Designing a nanobody against a Flavobacteriales DUF2141 protein

The chemical problem at this site was to cover exposed aromatic rings while accommodating the charges among them, mostly lysines and an arginine, along a stretch of strand with backbone groups free to hydrogen bond. The target was a DUF2141 domain-containing protein from Flavobacteriales, and the binder was a 114-residue nanobody. All structures and binding outcomes here were computed, and none came from an assay.

Target sequence: MKKIISFFTFLFCSLVFAQTQPKEFTLNIENLKGVDGFLKIDIYRNVENYTRGINAYKSFYIRVEDKEKYQLSIKDFPNNYYAIKVFLDTNHNKVLDKTWIGIRKEPYAFSGNTKPYFREPTFEEAKILIDDSNREITMKLK

Starting nanobody: QVQLQESGGGLVQAGGSLRLSCAASGSISSINIAGWYRQAPGKQREFVAISYGGKIKYAGSVKGRFTISRDNAKNTVYLQMNSLEPEDTAVYYCNVNRYQEEYWGQGTQVTVSA

Co-folded model of the target and the binder:
């Protein structure tokens, strides 16, 4: 009786503790080229918010100076599909600046493998899966 | 989670003054970056002022007229707006960072009549 009760108590505590463990996501950003500015990172979970550039699931605005790489670690990050926008904001406007012909002036990256010319990728093109087997990604600014 | 509430907006005649307040709520320990942005109808949200690391910067259009300040003990950010012009009419948004994560307020309307 006591050994069975102790086993159930231990198993119950383990299950509860495992259910509350945070799922961490690590984003490595490379090719900062030592440019001084603010690294703006917007993470979206749906097409509407991504397309409108509003109501990101999570947003970050990080001072960087004389760096080549930056690592962001996010606790309690659920398994899901996400689209991620990253750029160096050098004028504090919090938007990716374009030239008068649509060429971007600021270093930037989008998640996903599709790199369209003269436009931002769509949500489907930028979408990536973050799950238990894929919780660390690297994005290189261009 | 941080929630921001702006107040102090309203209708004012050109040449007048307003003071906007932005109170942070929730589990925030400190504000290390604070700023104000505005959006006029039909325009993109634009930068007004930012305070970080002992530095303060303003958009050229408001420099000398607007002053950002903070009360860290109250987790409150202020924007003193003097010599208001009709072109300052917009919804004003508070923006803060707790450590690295960015939060936005819901906005407060400022209307400057000629």

Numbering runs sequentially along each chain, without an antibody scheme. In the starting model, the binder's CDR3 lay along the target strand from Lys58 to Ile62, while CDR1, CDR2 and framework residues met the target's Phe38 and its His92 to Lys94 loop. Each round was compared with the parent sequence, meaning the best design up to that point. Replacements always refer to the binder.

1. Following N97F and E102D in CDR3, predicted affinity fell sharply. Asn97 had hydrogen bonded to the backbone of target Tyr61, and Glu102 had formed salt bridges with target Lys40 and Lys94. Phenylalanine cannot make that side-chain hydrogen bond, and aspartate has a shorter reach, but no reliable complex emerged and the two effects could not be separated.

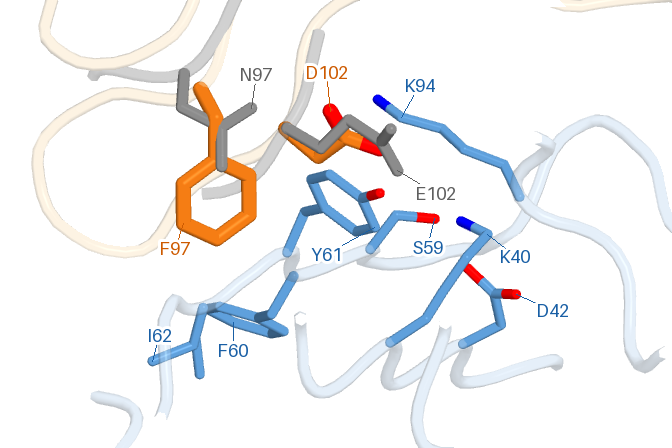
E102D and N97F overlaid on the parent's pose near target Lys40, Tyr61 and Lys94, with old side chains gray, new ones orange and target residues blue. In every panel, a dashed line is a polar contact in that particular model; only those that persist from model to model count as bonds in the text.

2. The variant with Y52R and E102V was a much weaker predicted binder. Tyr52 in CDR2 had rested against target Phe38, Arg63 and His92. One replacement put a positive charge near Arg63 and the other removed the acid between two target lysines. Either could have hurt, and the model found no convincing pose.

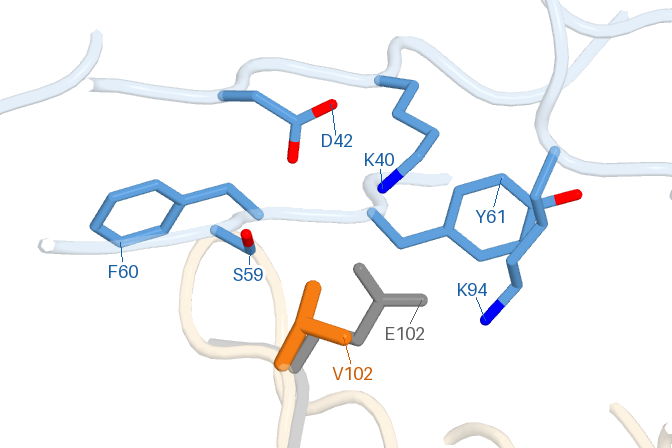
E102V overlaid on the parent's pose near target Lys40, Tyr61 and Lys94.

3. With N97D and E102Y, predicted affinity was badly compromised, and the binding mode was uncertain. Aspartate lacks the amide donor that Asn97 could offer the target backbone, while tyrosine cannot replace the charge of Glu102. This pair alone could not show which mattered more.

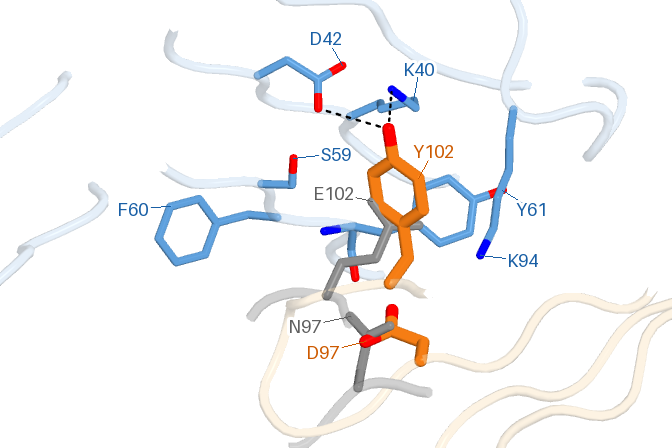
E102Y and N97D with target Lys40, Ser59, Tyr61 and Lys94.

4. With Y52I, affinity was expected to stay about where it was. Isoleucine still touched target Phe38 and His92 but no longer reached Arg63. Nearby contacts reshuffled: binder Ile33 left Phe38, binder Tyr37 moved its hydrogen bond from the backbone of target His92 to that of Asn93, and target Lys94 gained partners. An aromatic ring seemed dispensable here, but the parent kept Tyr52.

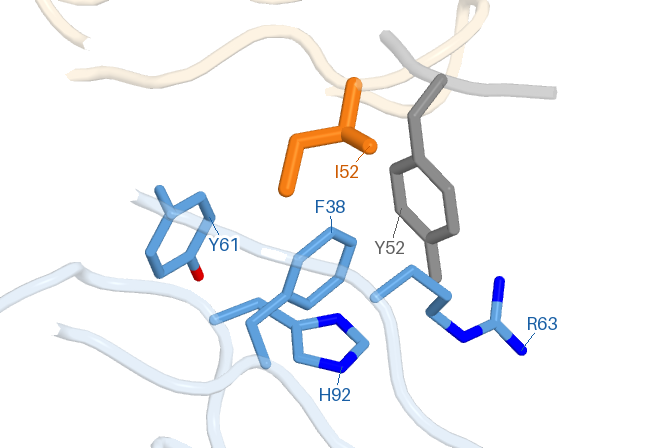
Y52I with target Phe38, Arg63 and His92.

5. Carrying N97R, the binder formed a far weaker predicted interaction than the parent sequence and had no dependable pose. Asn97 had sat close against the target's Tyr61 backbone. A long cationic side chain was probably too big for that space, and may also have been repelled by target Lys94.

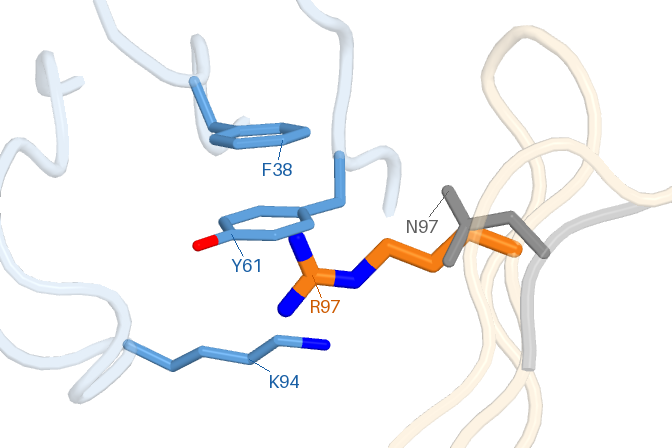
N97R overlaid on the parent's pose near target Phe38, Tyr61 and Lys94.

6. Predicted affinity increased following Q100V in CDR3. Valine gave up glutamine's hydrogen bond to target Tyr70, but kept the backbone pairing with Tyr61 and the contact with Ile62, and added packing against Phe60. A beta-branched hydrophobe favors strand geometry and suits those greasy neighbors, which plausibly outweighed the lost bond. Q100V joined the parent sequence.

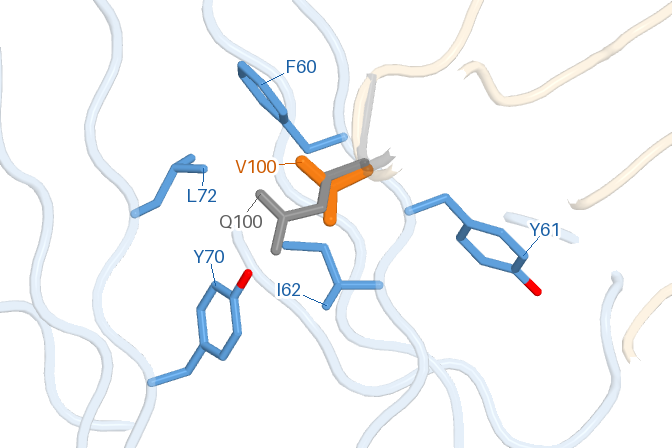
Q100V with target Phe60, Tyr61, Ile62 and Tyr70.

7. N97T made a stronger predicted binder than its parent and was carried forward. Threonine lost the hydrogen bond to the target's Tyr61 backbone and only grazed that residue, while binder Ile33 in CDR1 now packed against it. The smaller side chain may have let the surfaces settle together, which would also fit the poor showing of arginine here.

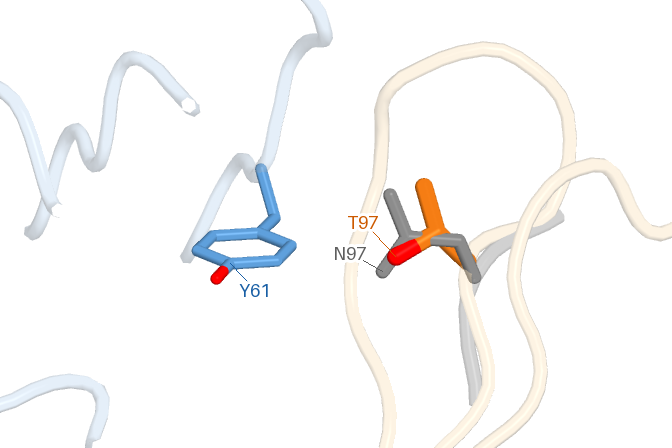
N97T beside target Tyr61.

8. For Y52D with N95Y, predicted affinity was severely compromised and no trustworthy complex was obtained. The first replacement put a charge where Tyr52 had covered target Phe38. The second put a bulky ring at the base of CDR3, where Asn95 had hydrogen bonded to target Lys94. Both were plausible causes, and neither was tested alone.

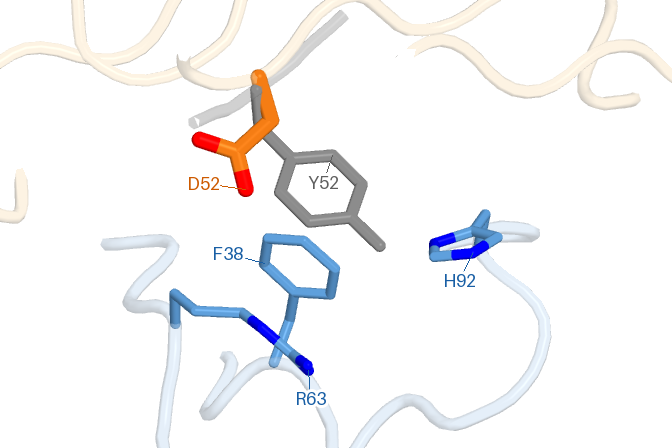
Y52D overlaid on the parent's pose near target Phe38, Arg63 and His92.

9. With E101S, affinity was expected to drop steeply. Glu101 in CDR3 had formed a salt bridge with target Lys58 and lain against Phe60. Serine has neither the charge nor the length for those jobs, which probably explained why the variant could not be placed with confidence.

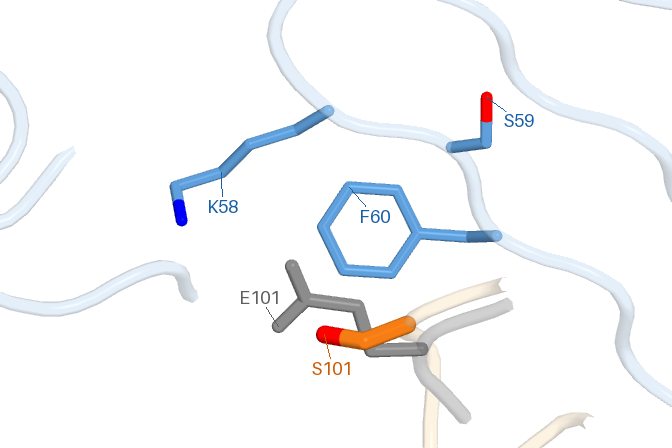
E101S overlaid on the parent's pose near target Lys58, Ser59 and Phe60.

10. Carrying E101M, the binder again made a far weaker predicted interaction, without a credible pose. Methionine is about as long as glutamate and could in principle cover target Phe60, but cannot pair with Lys58. Together with the serine result, this pointed to the carboxylate as the important feature.

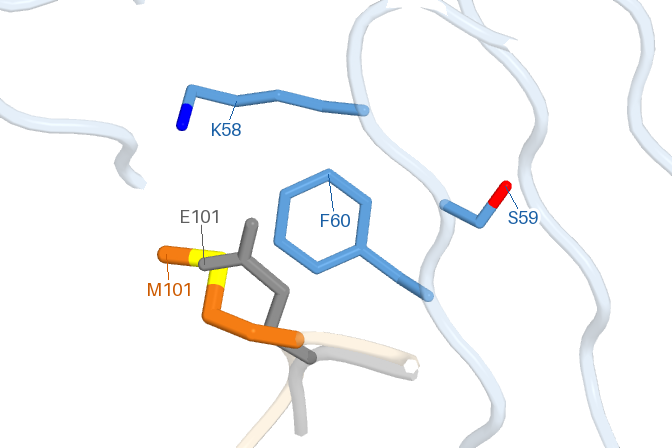
E101M overlaid on the parent's pose near target Lys58, Ser59 and Phe60.

11. Following I56T in CDR2 and R98V in CDR3, predicted affinity increased, and both entered the parent sequence. Neither position touched the target consistently, before or after. Elsewhere, binder Ile50 gained packing on target Phe38 and binder Lys57 eased away from His92. Altered loop shape or less positive charge might have helped, but the contacts did not explain the gain or assign it to either replacement.

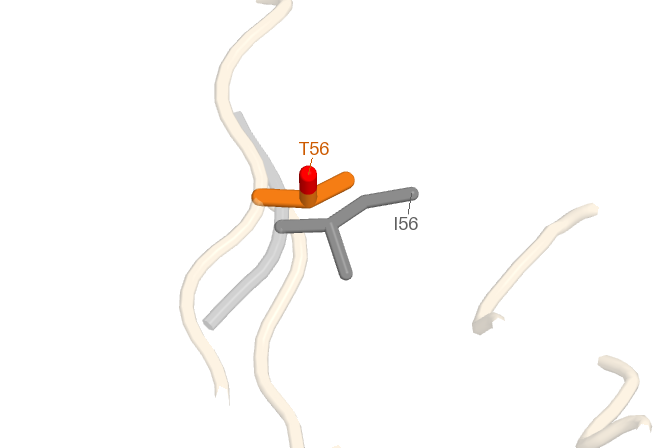
I56T, with no target residue close enough to be drawn.

12. E102Y on its own gave a much weaker predicted binder. This time a pose survived: tyrosine kept the backbone pairing with target Ser59, packed along the strand and hydrogen bonded to target Lys40 and Asp42. It even removed the like-charge approach to Asp42. However, the salt bridges to Lys40 and Lys94 were gone, and the neutral contacts apparently could not make up for them.

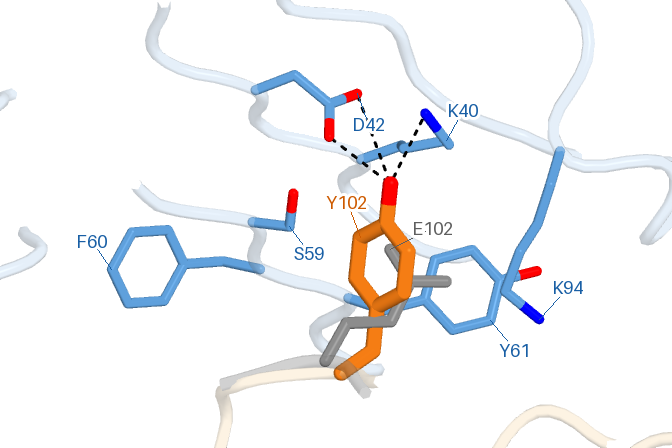
E102Y with target Lys40, Asp42, Ser59 and Lys94.

13. With I50L and Y52H in CDR2, predicted affinity was heavily compromised. Ile50 had packed against target Phe38 and His92, which leucine merely brushed. Histidine at 52 kept contact with target Arg63 but lost Phe38. Uncovering that ring from both positions was a likely cause, though their shares remained unknown, and new packing by binder Lys57 and Thr97 did not compensate.

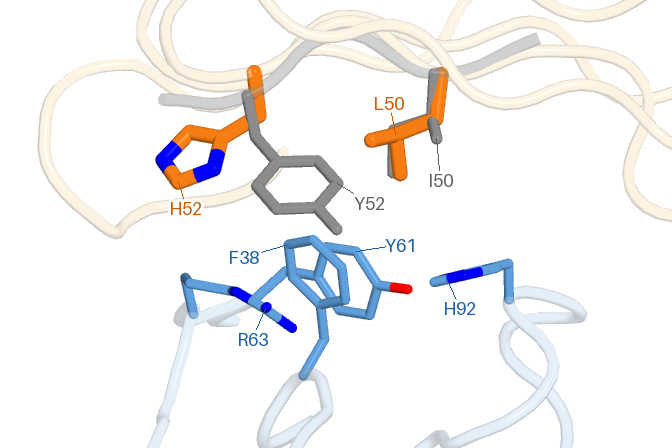
I50L and Y52H with target Phe38, Arg63 and His92.

14. With N32E in CDR1 and K57E in CDR2, affinity was expected to stay put. Position 32 had no lasting target contact in either form. Glu57 packed against and hydrogen bonded to target His92, which lysine had hardly reached, while binder Ile50 lost its contact with Phe38. The parent was retained.

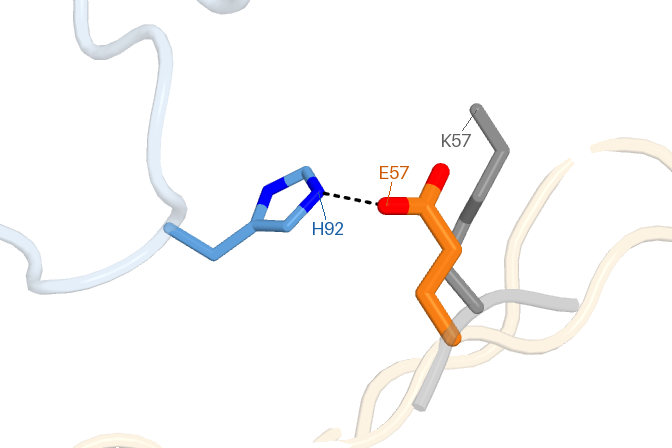
K57E beside target His92.

15. Carrying K57E alone, the binder formed a predicted interaction that roughly matched the parent's, so the replacement was not kept. The hydrogen bond to target His92 appeared again. At the interface edge, such a bond may gain little over the bonds both groups already make with water.

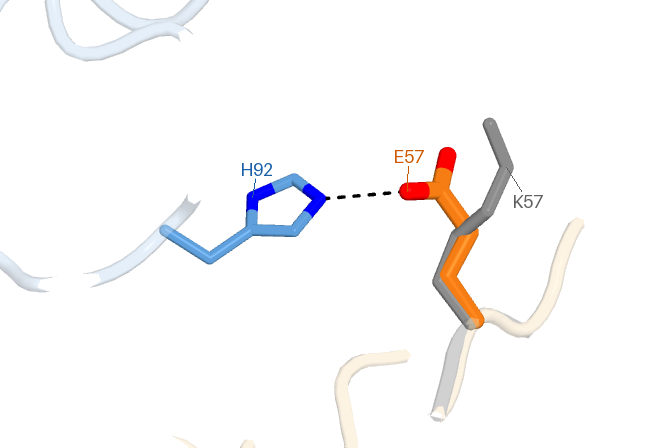
K57E and the neighboring target His92.

16. Predicted affinity was maintained following Y99R in CDR3. Neither side chain held a stable contact with the target, which probably explained the tolerance for such different chemistry. Binder Ile50 slipped off target Phe38 without evident cost, and the parent stayed as it was.

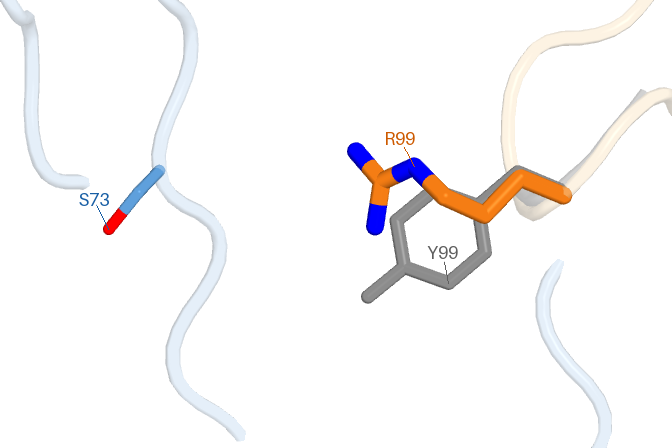
Y99R with target Ser73.

17. The variant with K57E and V98D was about as effective a predicted binder as the parent sequence and was not adopted. Glu57 once more hydrogen bonded to target His92, and Asp98, like valine, made no persistent contact. Extra negative charge away from the target's lysines seemed to buy nothing.

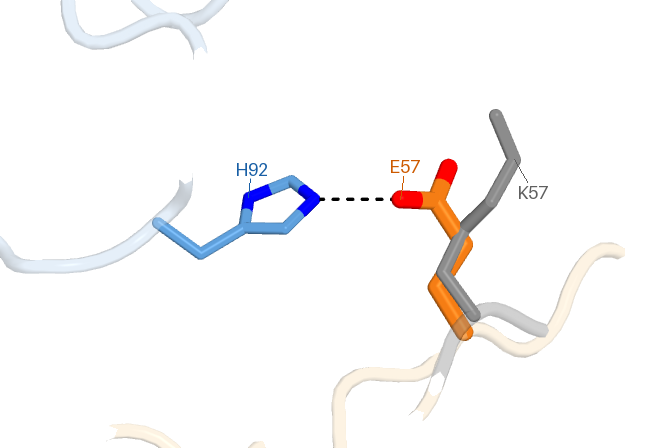
K57E next to target His92.

The best design overall came from round 11 and carried I56T, N97T, R98V and Q100V. Its modelled interface was confident, and its predicted binding was far better than the starting nanobody's.

Final nanobody: QVQLQESGGGLVQAGGSLRLSCAASGSISSINIAGWYRQAPGKQREFVAISYGGKTKYAGSVKGRFTISRDNAKNTVYLQMNSLEPEDTAVYYCNVTVYVEEYWGQGTQVTVSA

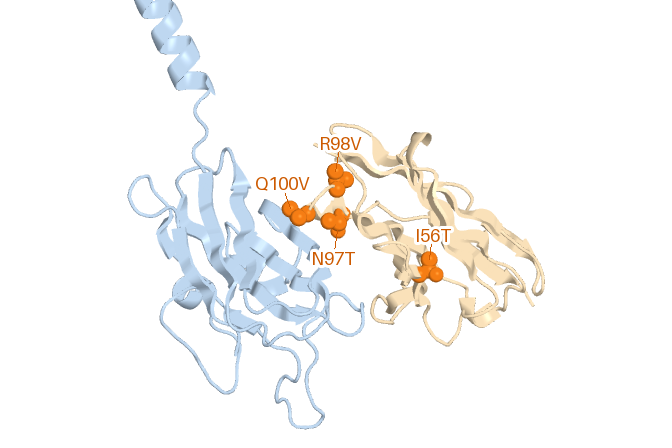
The whole final complex, with the target pale blue, the binder pale orange and side chains that differ from the start as orange spheres.

For this target, the predictions favored a CDR3 paired backbone to backbone with target Ser59 and Tyr61 and anchored by two glutamates, Glu101 for target Lys58 and Glu102 for target Lys40 and Lys94. They preferred a compact hydrophobe at binder position 100, against target Phe60 and Ile62, and a small side chain such as threonine at 97. Binder Ile33, Ile50 and Tyr52 supplied hydrophobic cover for target Phe38, with isoleucine tolerated at 52. Binder Tyr37, Phe47, Asn95 and Trp104 held the target's His92 to Lys94 loop, though none was varied alone. Positions 32, 57 and 99 looked permissive, and Thr56 and Val98 were favored as a pair for unclear reasons.

The predictions argued most clearly against neutral replacements for either glutamate and against arginine at 97. On weaker evidence from paired replacements, they also discouraged charged or more polar residues at 52, leucine at 50 and bulk at 95.